Scientist: The target is a ubiquinone-binding protein from Gammaproteobacteria: MTTLSRHAIVGYTPAQMYRLVNDIDLYPQFLPWCRDSQILDQNEVEIIASISIAKGPLQHSFTTRNVLQHNESMEMTLINGPFKRLYGRWQFIPHDGEHGCHIKLEIDFEFSSKLIAIALDPIFTQIASSLVDAFCQRASQLYGHNSD

The starting design is an 86-residue minibinder: SLPIISDKDLYGFMDRILDYMEEKFGGNADKMRSFLNGFIVEAKDKNGNTIFKLKDENGEDIIVFTKKQHKVVMRLLEERIARIRQ

Predicted structure:
């Protein structure tokens, strides 16, 4: 089982950062490892999404249930995929009077097969470890100051 | 379908699986050979060319590799076995 935690403080609001993480169907635009993503079902309190990864030998899809607290958190659990377990939790905490955001991610995962884990654990760990930085970079691209 | 694994990724993967096998079988050569060969399957691509697949214990494809790469896999296995006997 692999457990990791990442965080950063950014000069964008919790609502801005929440929206980026919540817009799961846009992931292929800026996450190179994300071949495809689809929102399968959605309402005010949850999103069911499918994500397809392509990075080296990792060529797999999985489906998650994402429980939402608007502008505050997104908690991901596994519905289907090559995992025995997959858990993630995003938090979007106001910083500096809501001008900024302390964005946090916790991920726990375990692949269902020992041979798959040997092959893919390092690759998925690299993907998961890069997520906070990837979203921070995307926020800069979308919400950053004008470069006139 | 999975693409052919790159040579770089093949060496990295083989290093990790050989470490696992050495630990699991206490360096027993016959058990290591039997284990690895038990998960390798010969197949054909769309054009009828021989390819190889490594499958997991549930029958799912892990990597796909060429006939040339299969020779590398078997060489790396035997090199590891020879090193253990030191």
């Amino acid at each position: 089982m692999t457990t990791l935690s990442r965080h950063a403080i950014v000069g964008y609001t919790p609502a801005q950062m929440y929206r980026l993480v919540n817009d799961i169907d846009l992931y292929p635009q800026f996450l190179p490892w994300c071949r495809d993503s689809q929102i399968l079902d959605q309402n005010e309190v949850e999103i069911i999404a499918s994500i397809s990864i392509a990075k080296g030998p990792l060529q797999h899809s999985f489906t998650t249930r994402n429980v939402l607290q608007h502008n505050e958190s997104m908690e991901m659990t596994l519905i289907n995929g090559p995992f025995k377990r997959l858990y993630g939790r995003w938090q979007f905490i106001p910083h500096d009077g809501e001008h900024g955001c302390h964005i946090k991610l916790e991920i726990d995962f375990e692949f269902s097969s020992k041979l798959i884990a040997i092959a893919l654990d390092p690759i998925f760990t690299q993907i998961a470890s890069s997520l906070v930085d990837a979203f921070c970079q995307r926020a800069s691209q979308l919400y950053g100051h004008n470069s006139d | 379908s999975l693409p052919i694994i790159s040579d770089k990724d093949l060496y990295g993967f083989m290093d990790r699986i050989l470490d696992y096998m050495e630990e699991k079988f206490g360096g027993n050569a016959d058990k290591m050979r039997s284990f690895l060969n038990g998960f390798i399957v010969e197949a054909k691509d769309k054009n009828g060319n021989t390819i190889f697949k490594l499958k997991d214990e549930n029958g799912e494809d892990i990597i796909v590799f060429t006939k040339k790469q299969h020779k590398v896999v078997m060489r790396l296995l035997e090199e590891r076995i020879a090193r253990i006997r030191q």

How does it sit?

Colleague: Every structure and outcome here is computed, with no experiment to confirm it. The binder's F13, I17, Y20, F35, F39 and I62 cover a nonpolar helical patch formed by target L115, I116, I118 and A119. Binder R16 hydrogen-bonds to the backbone of target I118 and A119, while binder D56 and E57 hydrogen-bond to target S113. Binder L2 and P3 rest against target Q59, and binder D9 against target P57.

Scientist: Is binding gained or reduced with the binder substitutions K55R+E57K+I62T?

Colleague: Reduced, by prediction, and the mutant cannot be placed reliably. E57K reverses the charge of a loop residue that hydrogen-bonds to target S113 and K114, while I62T makes a strand residue facing target L115 and I116 more polar. Either could matter, but neither is separated from K55R.

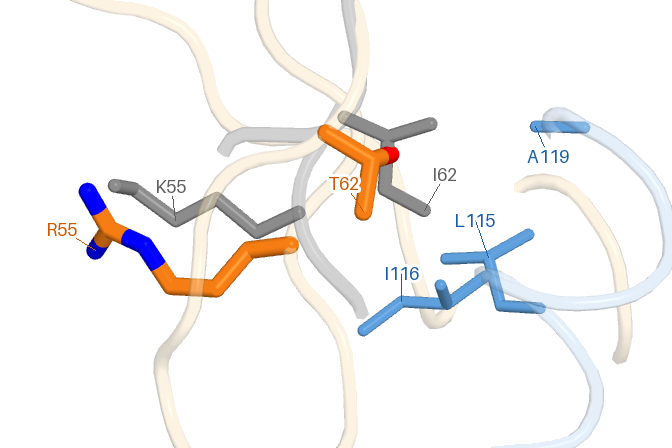
I62T and K55R with target L115, I116 and A119; old side chains are gray, new ones orange and target residues blue. Throughout, dashed lines are the polar contacts of just the one model drawn; some don't hold up in repeat predictions, and the text doesn't count them.

Scientist: What is the expected outcome of I62V?

Colleague: Probably improved binding, so this becomes the parent sequence. Valine still meets target L115 and I116. Binder D56 gains contact with target L115, though binder E57 loses its hydrogen bonds. The smaller nonpolar side chain may let the neighboring loop settle better.

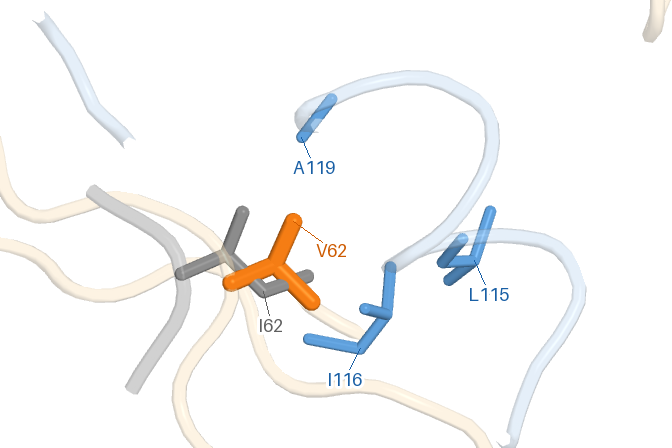
I62V with target L115, I116 and A119.

Scientist: Does binding get worse or better with L2F+D9N+I63L?

Colleague: Much worse, the prediction says, with no dependable bound arrangement. In the parent sequence, L2 touches target Q59, D9 touches target P57, and I63 grazes that proline. This edge may be disturbed, but no single substitution can be blamed.

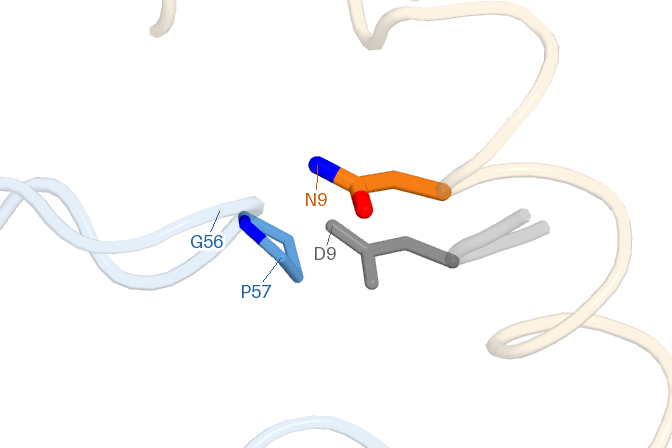
D9N with target G56 and P57.

Scientist: Should I expect K55Y to boost binding?

Colleague: No, expect a decline. At this strand position, lysine and tyrosine alike only brush target L115, so the contacts don't explain it.

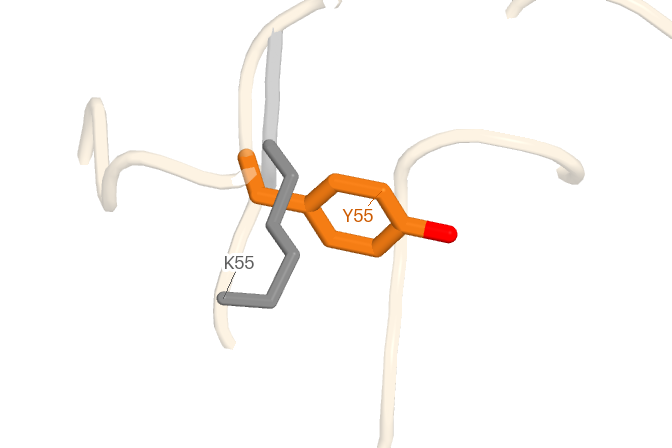
K55Y, with no target residue near enough to draw.

Scientist: Describe the change in predicted affinity from F13E.

Colleague: It falls sharply, and the binder's placement becomes uncertain. F13, in the first helix, lies against target I118 and A119. Glutamate presumably gives up that packing and puts a charge against a surface that cannot compensate for it.

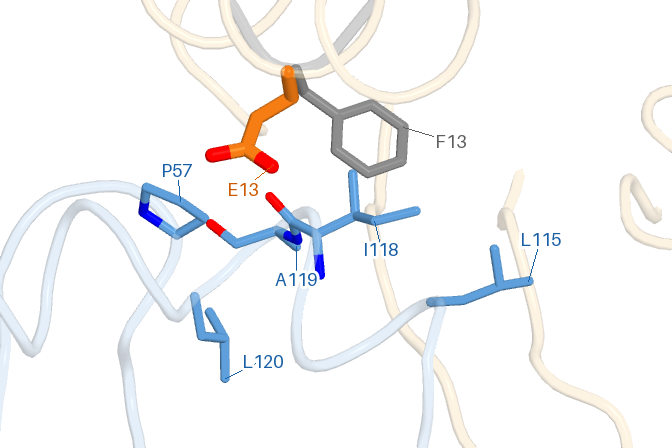
F13E laid onto the parent sequence's pose, with target P57, L115, I118, A119 and L120.

Scientist: Is binding gained or reduced with I17L?

Colleague: A gain is predicted, and I17L joins I62V in the parent sequence. This first-helix residue switches its contact from target L115 to I118. Leucine is similarly hydrophobic but branches farther from the backbone, which may suit both the helix and that surface.

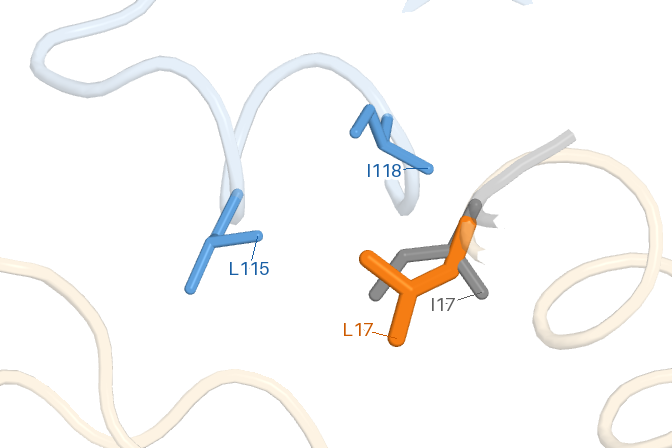
I17L with target L115 and I118.

Scientist: What is the expected outcome of F13W+L54V+E57K?

Colleague: Probably greatly diminished binding, with no trustworthy complex. Binder L54 and E57 only skim the target in the parent sequence, whereas F13 sits on target I118 and A119. Tryptophan may be too bulky there, though this mutant doesn't isolate it.

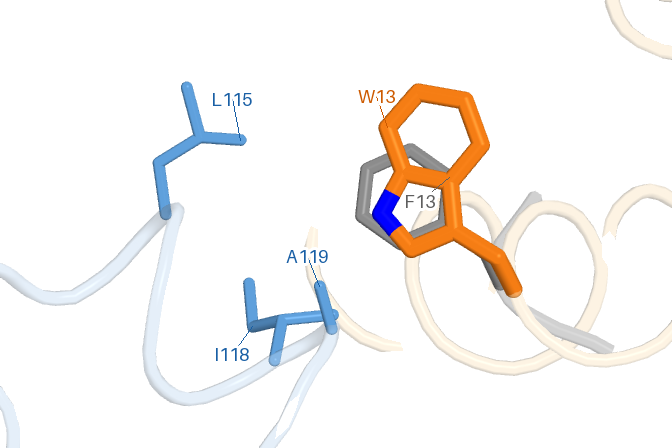
F13W with target L115, I118 and A119.

Scientist: Does binding get worse or better with D61L?

Colleague: Far worse, as modelled. The loop aspartate hardly reaches target I116, while leucine packs against target I116 and A119, and binder E60 gains a hydrogen bond to target S112. However, binder F35 and V62 both lose target L115, and V62 also loses target I116. The new packing seems to displace more valuable contacts.

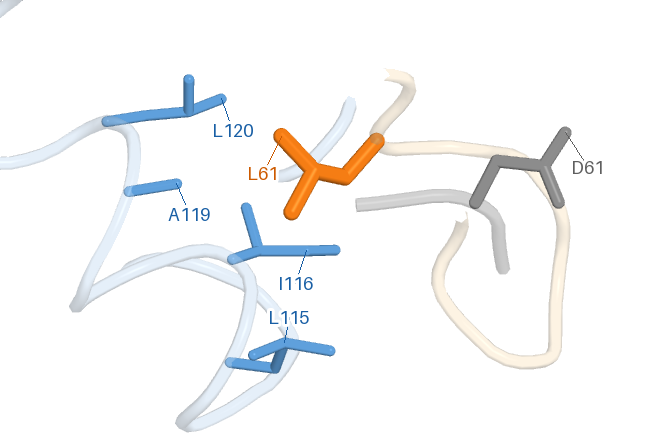
D61L with target L115, I116, A119 and L120.

Scientist: Should I expect a boost from L2Q+P3N+D9N?

Colleague: No, expect a steep decline. Binder N9 keeps target P57, which binder I5 now touches too. But Q2 has no lasting contact, and N3 only grazes target P57 and Q59. Losing the terminal loop's hold on that glutamine is a plausible cause, although D9N may contribute.

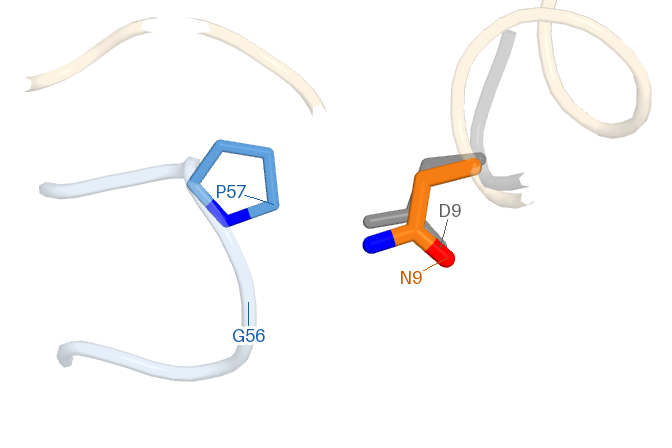
D9N beside target G56 and P57.

Scientist: How does predicted affinity change with D61K?

Colleague: It falls. Lysine, like aspartate, scarcely touches target I116, so the contacts offer no explanation. Since leucine also fares poorly, aspartate's charge or its influence on the loop's shape may matter.

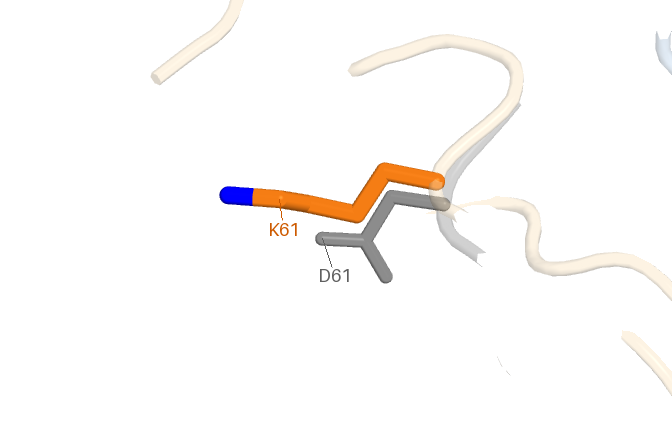
D61K, with no target residue close enough to show.

Scientist: Is binding gained or reduced with R16W+F35L+F39G?

Colleague: Greatly reduced in the prediction, which finds no convincing placement. The mutant removes the arginine that hydrogen-bonds to the backbone of target I118, along with both second-helix rings covering target L115. Their shares of the loss can't be separated.

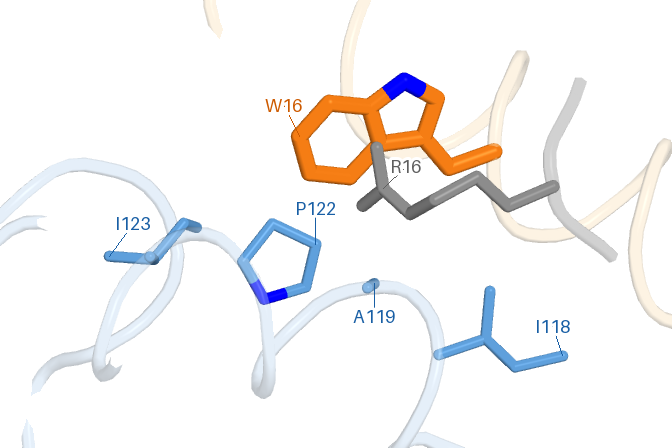
R16W with target I118, A119, P122 and I123.

Scientist: What is the expected outcome of R16V alone?

Colleague: Probably much weaker binding, again with an uncertain complex. Arginine reaches from the first helix to the backbone of target I118 and lies along target P122. Valine's short side chain cannot donate a hydrogen bond, so it likely lacks both the reach and the chemistry.

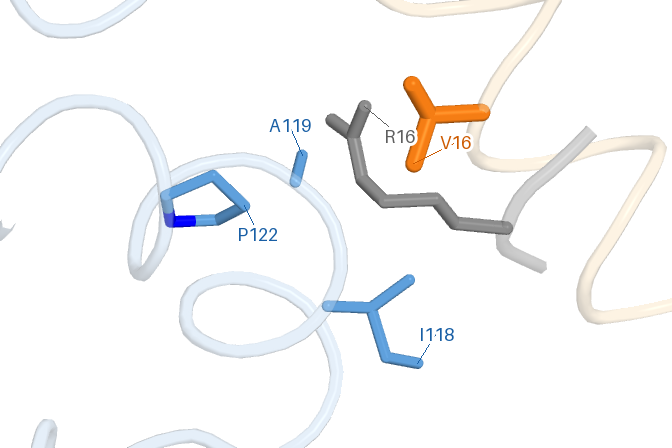
R16V with target I118, A119 and P122.

Scientist: Does binding get worse or better with L54Y?

Colleague: Worse, by prediction. The strand leucine only brushes target L115, whereas tyrosine hydrogen-bonds to that residue's backbone and packs against it and target A119. Binder E57, V62 and I63 gain contacts too. Yet binder D9 loses target P57, and binder D56 loses target S113, hydrogen bond included. Those losses may outweigh the gains.

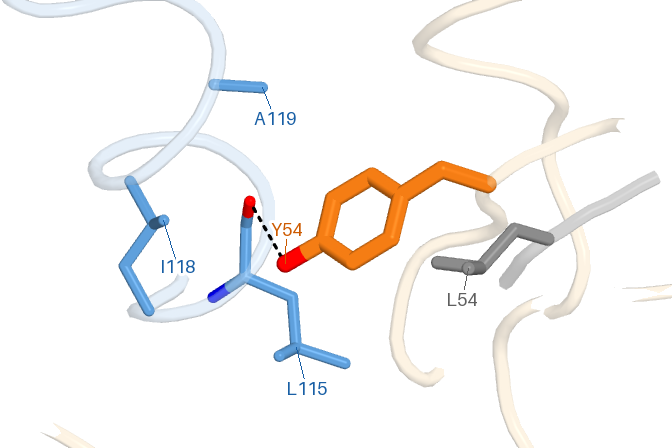
L54Y with target L115, I118 and A119.

Scientist: Should I expect D9E+F39Q+V41E to boost binding?

Colleague: No, expect about the same, so the parent sequence stays. Binder E9 only grazes target G56 and P57, and E41, like the valine, makes no stable contact. Q39 keeps target L115, which binder Y20 now touches as well. Position 39 appears to tolerate a polar residue, though opposing effects could cancel.

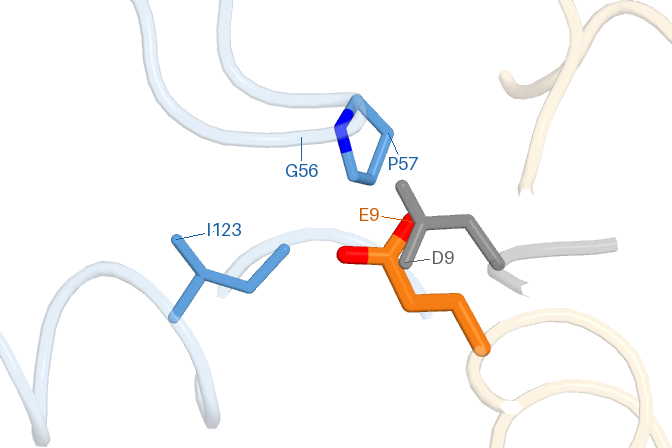
D9E with target G56, P57 and I123.

Scientist: Describe the change in predicted affinity from K8D+N28D+F39H.

Colleague: It rises, and all three enter the parent sequence. Histidine lies against target L115 as phenylalanine does, while binder positions 8 and 28 have no lasting target contact before or after. The more polar ring or the added negative charge might help, but the contacts don't say which.

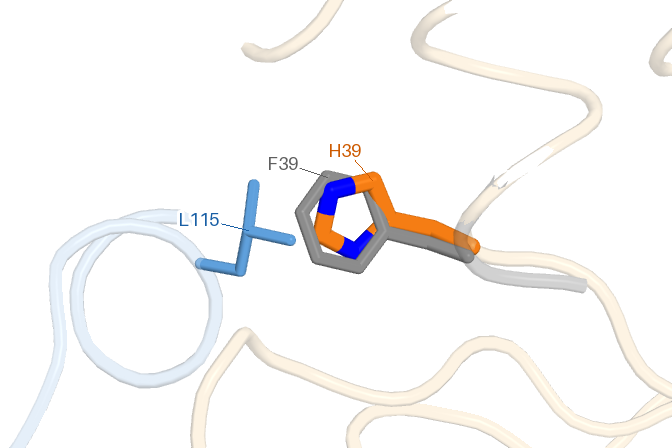
F39H with target L115.

Scientist: Is binding gained or reduced with P3E+V62I+F65M?

Colleague: A reduction is predicted. Binder E3 adds a backbone hydrogen bond to target Q59, and position 65 still has no steady contact. I62 keeps target L115 and I116. Binder Y20 and E57 gain target L115 while binder D56 loses it, and E57 again hydrogen-bonds to target S113. That partly reverses the changes seen with I62V, making V62I a suspect without isolating it.

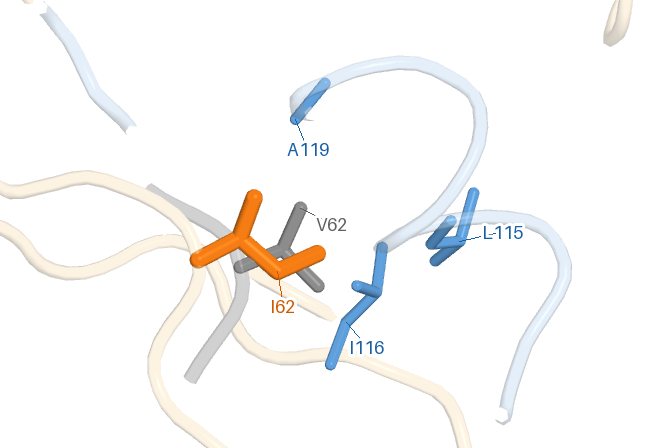
V62I with target L115, I116 and A119.

Scientist: Which design is best overall?

Colleague: The one carrying K8D+I17L+N28D+F39H+I62V, which has a confidently modelled interface and is predicted to bind far better than the start: SLPIISDDDLYGFMDRLLDYMEEKFGGDADKMRSFLNGHIVEAKDKNGNTIFKLKDENGEDVIVFTKKQHKVVMRLLEERIARIRQ

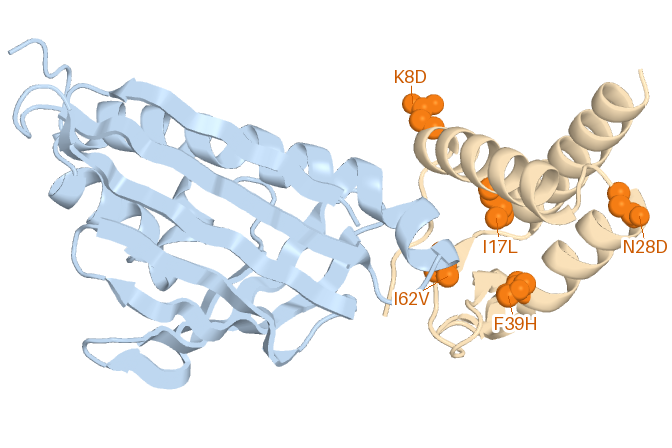
The final complex, with the target pale blue, the binder pale orange and side chains that differ from the start as orange spheres.

Scientist: What does this target want from a binder?

Colleague: The predictions favor closely fitted nonpolar cover over target L115, I116, I118 and A119. On the binder, that means phenylalanine at 13, and leucine at 17 and valine at 62 rather than isoleucine. Binder Y20, F35 and H39 complete the cover, though none is tested alone and position 39 seems to accept polar residues.

Around that patch, they favor binder R16 for reaching the target backbone, and aspartate at binder position 61. The best design also keeps binder D56 on target S113, binder D9 on target P57, and binder L2 and P3 on target Q59. They argue against an acidic residue at binder position 13, a short nonpolar one at 16, tyrosine at 55, and larger side chains at 54 or 61 that make new contacts at the expense of existing ones.